A binder for a partly greasy, partly charged protein surface has to bury exposed hydrocarbon without stranding the charges around it. The site studied here, on an SCP2 domain-containing protein from Thermotogota, posed that problem with methionine, phenylalanine and leucine side chains set among lysines, an arginine and an aspartate. All structures were modeled, so every effect on binding was a prediction rather than a measurement.

The target sequence was MTAEKIARIIKEHFDEISVGDFSGTFQIIVHGETSEAFSFIFSEGKMEFAKGKIDNPDCTIETDEATFQALLEGTKRPMAAFMTGKLKVTGNLDLALKFGQMLG

The starting minibinder, 86 residues long, was SGPFARDWKKQAYKFGEKLREEARNPDLDKETIKILIDVLKDMIDILDDDDFIEEMKQRGFDDERRELMKEFKEALKELIEILKAR

In this design, binder helix 1 laid F15 against target F82, L93 and L97. Helix 2 covered target M79 and M83 with M43, I46 and L47, while helix 3 gathered around target T84. Each round made three substitutions in the current lead, initially this design.

The first round combined L36I, V39H and I46F, and predicted affinity fell far below that of the current lead. No reliable pose emerged. Binder I46 had nestled among target R77, M79, A80 and M83, and V39 against L97, so a bulky ring and a polar imidazole may have fitted these places poorly.

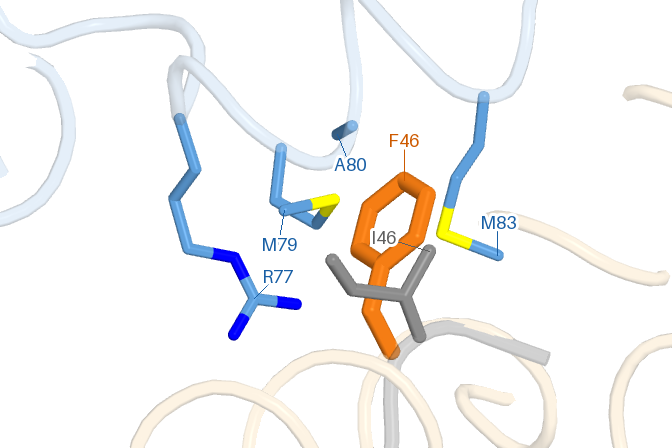
I46F overlaid on the earlier pose near target R77, M79, A80 and M83, with the old side chain gray, the new one orange and target residues blue. These views use one predicted model apiece and draw its polar contacts as dashes; some don't hold up in repeat predictions, and the text doesn't count them.

I46N, L47F and M56Q yielded a binder predicted to grip much less firmly, again without a dependable pose. The original residues had all touched the target's M79 to T84 stretch, where two new amides would probably be costly to strip of water.

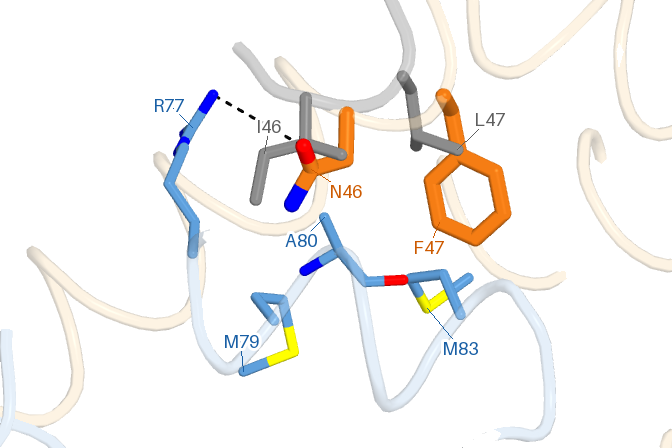
I46N and L47F beside target R77, M79, A80 and M83.

In terms of predicted binding, E22M, T32N and K34E were an improvement. On binder helix 1, E22 had sat near the like-charged target D94, whereas methionine lightly touched D94 and L97. Binder N32 grazed target K98, and position 34 made no steady contact before or after. Relief of repulsion plausibly helped, outweighing a lost salt bridge from binder E55 to target K76, although no substitution was tested alone. All three were carried forward.

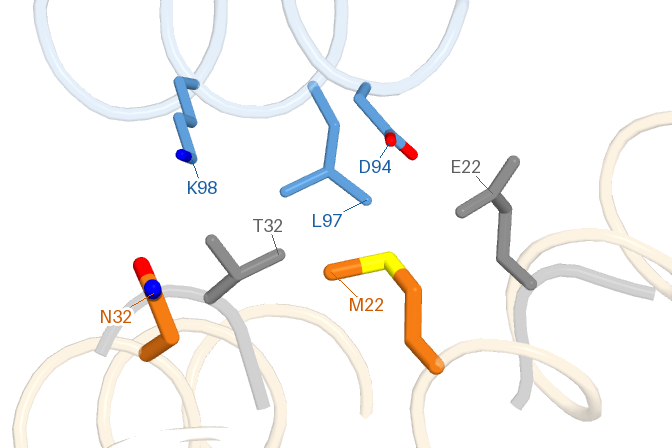
E22M and T32N with target D94, L97 and K98.

In silico, the affinity of the K18R, V39S and I46V variant declined relative to the new lead. Binder K18 had by then paired with target D94, but arginine only rested on L93. S39 kept target L97 while losing Q101, and V46 no longer reached R77. The smaller helix 2 side chains apparently covered less surface.

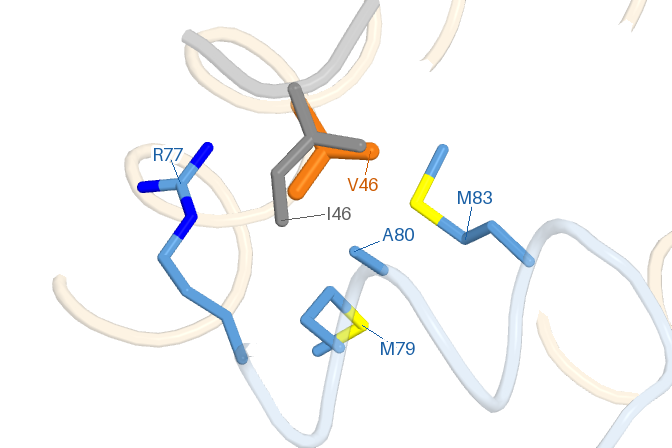
I46V against target R77, M79, A80 and M83.

The next round, D7Y, N32Y and E55L, brought a steep predicted decline. Binder Y7 gained contact with target G85, and Y32 hydrogen-bonded to D94 and lay against K98. However, L55 kept target T84 without the glutamate's salt bridge to K86, and binder Q11 lost its hydrogen bond to the target L87 backbone. The added aromatic contacts seemingly did not compensate.

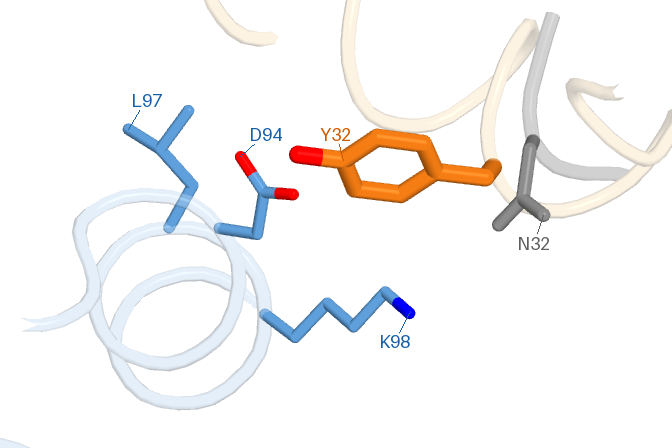
N32Y near target D94, L97 and K98.

Q11W, D42Y and F52S gave a binder expected to hold far more weakly. It could not be placed with confidence. Binder Q11 had bonded to the target backbone at L87 and V89, D42 had paired with R77, and F52 had covered M83 and T84. Crowding, lost charge pairing or lost nonpolar cover could each have contributed.

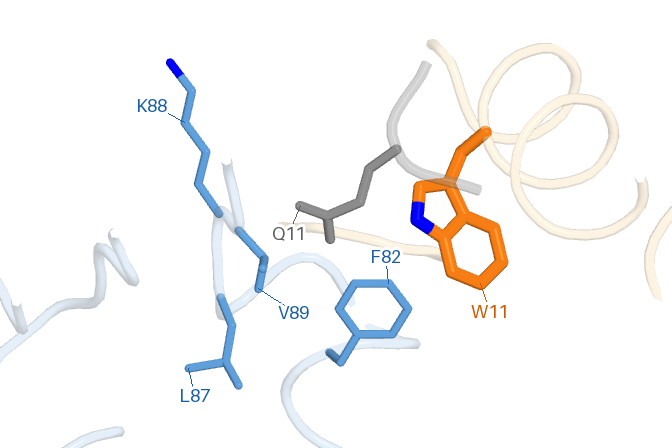
Q11W overlaid on the earlier pose beside target F82, L87, K88 and V89.

For predicted binding, D42E, E55Y and M56Q were a step backward. Binder E42 lay on target M79 instead of pairing with R77, suggesting that reach mattered as well as charge. On helix 3, Y55 lost the bridge to target K86, Q56 left T84, and the unchanged R59 lost its hold on T84 too.

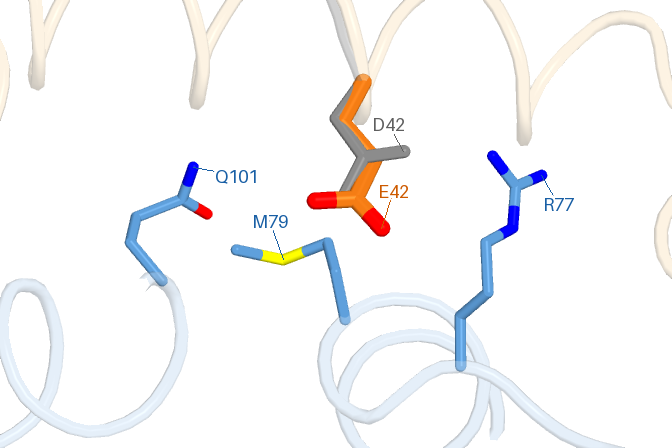
D42E with target R77, M79 and Q101.

Computed affinity dropped sharply with F4L, D45R and F52K. No credible complex formed. Binder F4, in the N-terminal loop, had touched target H31 and T63. The other two substitutions put positive charge where D45 had skirted target R77 and F52 had covered M83 and T84, probably an unwelcome change beside an already basic surface.

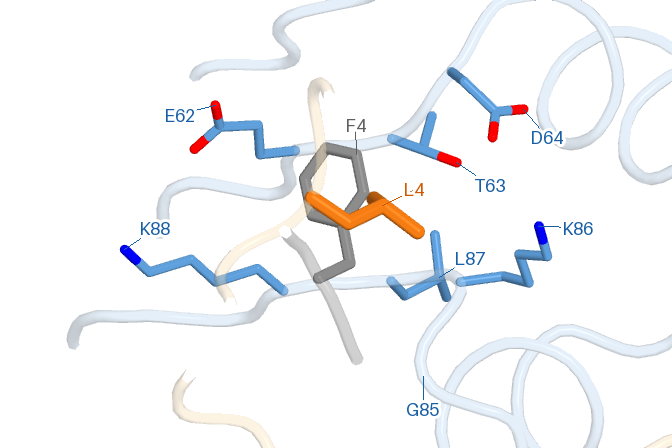
F4L near target T63, G85, K86 and L87.

V39L, E55S and R59P registered a large predicted loss against the current lead. The pose was unresolved. Binder V39 had fitted against target L97 and Q101, E55 had paired with K86, and R59 had hydrogen-bonded to the T84 backbone. Proline could not supply that bond and may also have distorted helix 3.

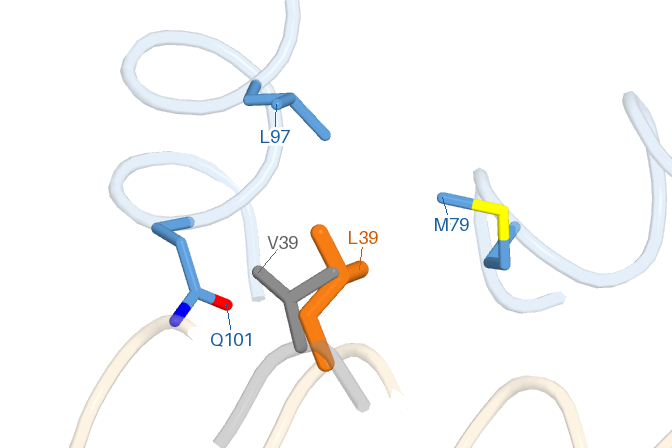
V39L beside target M79, L97 and Q101.

L47D, F52V and E55R produced a binder predicted to grip far less tightly, with no trustworthy pose. A carboxylate replaced the leucine on target M83, the neighboring aromatic cover shrank, and arginine replaced the partner of target K86. Both charge changes appeared to oppose the local chemistry.

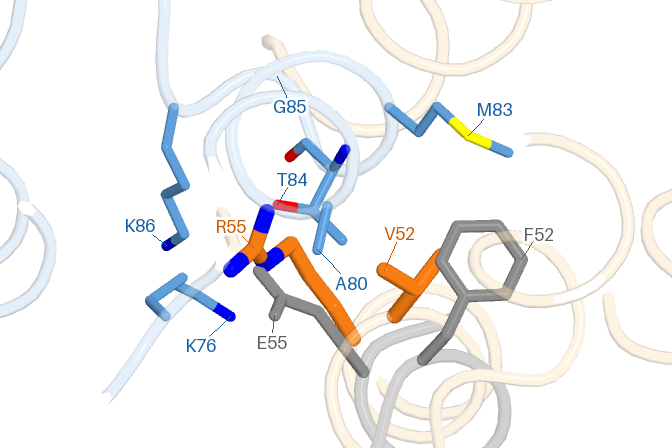
E55R and F52V overlaid on the earlier pose near target K76, M83, T84 and K86.

D7E, D38T and E55D were neither a gain nor a loss in predicted binding, and the lead was retained. Binder position 7 stayed clear of the target, and position 38 still only brushed Q101. D55 gave up target T84 but preserved the K86 salt bridge, suggesting that charge mattered more than length there. Binder F4 also left target H31 and T63 without evident net cost.

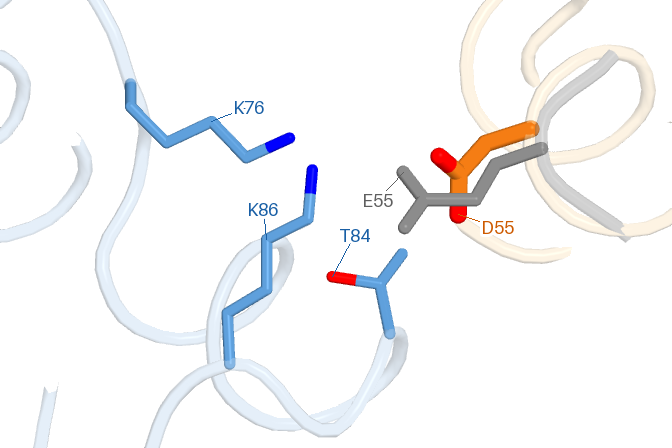
E55D with target K76, T84 and K86.

In silico, the F4V, Q11V and L47V variant fell far behind in affinity. Binder V4 and V11 made no steady contacts, and V47 scarcely reached target M83. Elsewhere, binder K18 lost target D94 and F15 lost L97. Thinner cover over M83 was one possible cause among several.

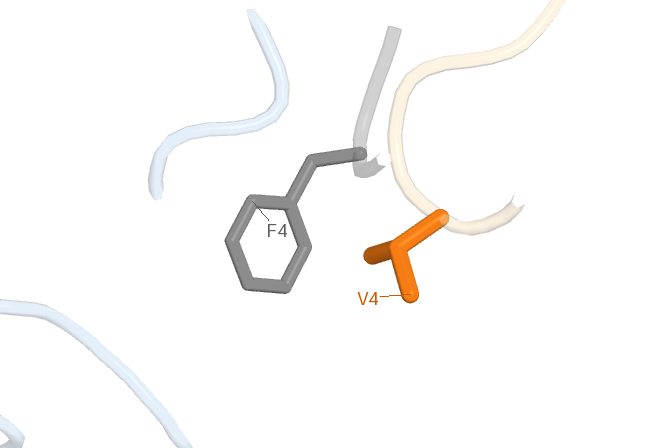
F4V, with the old binder overlaid on the new pose and no target residue close enough to draw.

The predicted result for F15M, I46Y and E55P was a severe decline. The model found no convincing pose. Binder F15 had lain on target F82 and L97. Its ring was removed, a large phenol entered the space I46 had filled beside target M79 and M83, and proline replaced an acid in helix 3, any of which might have been disruptive.

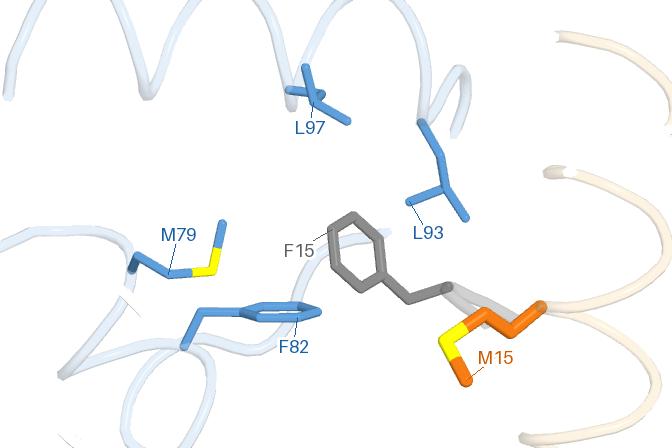
F15M overlaid on the earlier pose among target M79, F82, L93 and L97.

F4L, D7A and D42G yielded a binder with a much weaker predicted grip and an uncertain placement. Binder D7 had had no steady partner, and F4 had touched target H31 and T63. Glycine at 42 removed the salt bridge to target R77 and may have loosened helix 2.

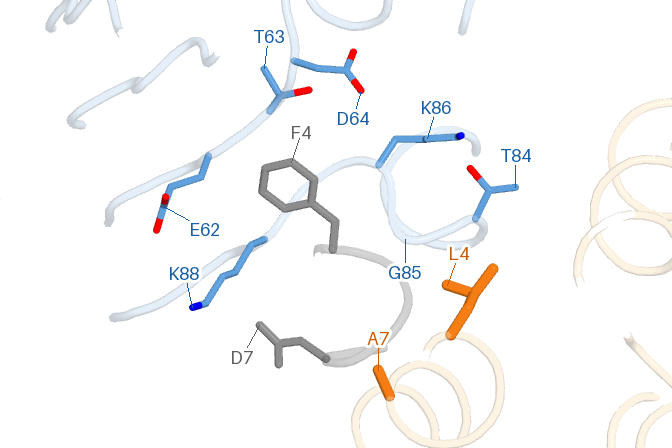
F4L and D7A overlaid on the earlier pose near target T63, T84, G85 and K86.

In terms of predicted binding, W8R, Q11D and I35V were a large improvement. Binder W8 had rested on target G85, and Q11 had touched F82 and bonded to the L87 and V89 backbone, yet neither replacement made steady contact. Position 35 moved from grazing target Q101 to lying against K98. The pose shifted, bringing binder P3 and F4 onto target M83, with a backbone-to-backbone hydrogen bond from F4. Releasing the old contacts may have let the loop settle there, though the credit could not be divided. This variant became the current lead.

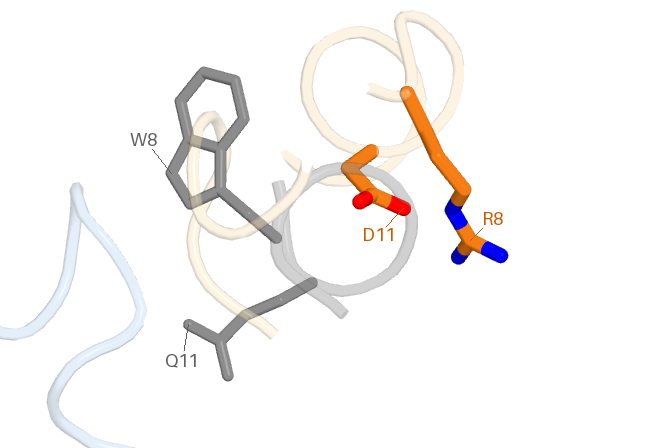
Q11D and W8R, with the old binder overlaid on the new pose and no target residue near enough to draw.

Modeled affinity for A5M, N32D and I46V fell far below that of this lead. Binder A5 had lightly touched target M83 to G85, whereas M5 made no steady contact. D32 exchanged a hydrogen bond to target K98 for a salt bridge but approached the like-charged D94, and V46 again lost R77. The pose shifted and binder P3 and F4 left target M83, which plausibly explained much of the loss.

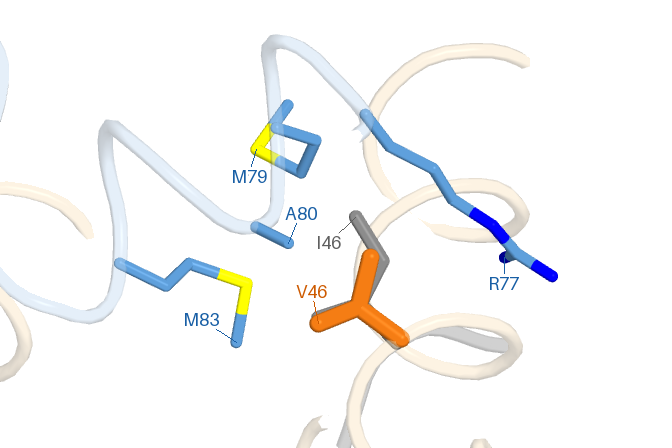
I46V beside target R77, M79, A80 and M83.

A5N, L19F and V39Y brought a marked predicted decline, leaving no reliable pose. All three enlarged their side chains. Binder A5 had bordered target M83, L19 had grazed L97, and V39 had sat against L97 and Q101, so two new rings may have crowded the same target leucine.

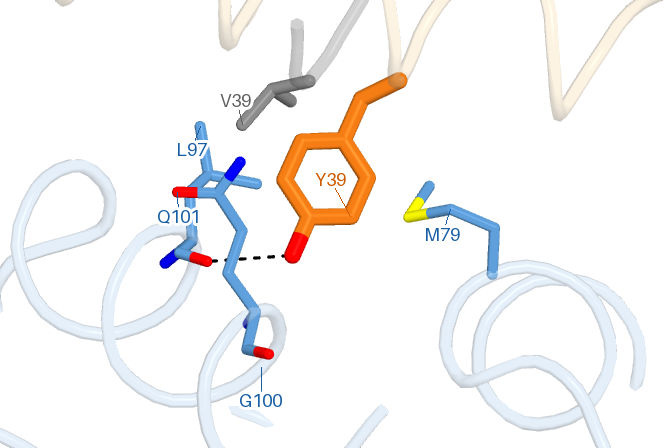
V39Y near target M79, L97, G100 and Q101.

F4R, A5L and R59E gave a binder expected to hold the target much less firmly. Neither new loop residue made steady contact, and binder P3 and position 4 both lost target M83. E59 only brushed target K86 and forfeited the arginine's hold on T84. Removing the like-charge pairing with K86 apparently could not offset these losses.

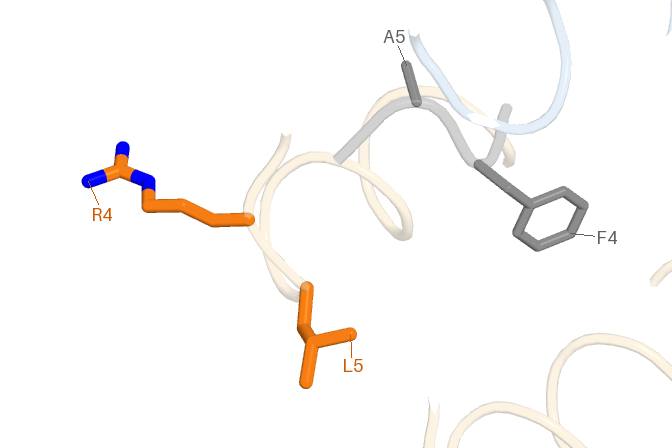
F4R and A5L, with the old binder overlaid on the new pose and no target residue within drawing range.

The best design overall carried W8R, Q11D, E22M, T32N, K34E and I35V. It had a confidently modeled interface and was predicted to bind far better than the start.

Its sequence was SGPFARDRKKDAYKFGEKLREMARNPDLDKENIEVLIDVLKDMIDILDDDDFIEEMKQRGFDDERRELMKEFKEALKELIEILKAR

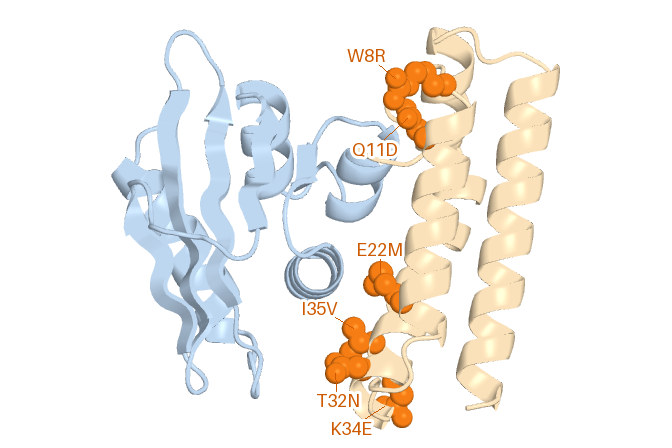
The final complex, with the target pale blue, the binder pale orange and side chains differing from the start as orange spheres.

Within the limits of substitutions made in groups, the predictions favored close nonpolar cover over target M79 and M83, supplied by binder M43, I46 and L47 and by P3 and F4 in the loop. Binder F15 covered target F82 and L93, a compact V39 met L97 and Q101, and F52 and M56 lay on T84. Around this core they favored aspartate at binder 42 for target R77, an acid at 55 for K86, arginine at 59 for the T84 backbone, and neutral residues at 22, 32 and 35 near D94 and K98. They disfavored variants that resized I46 or V39, enlarged A5, put charge at 47 or 52, removed the acid at 55, or placed proline in helix 3.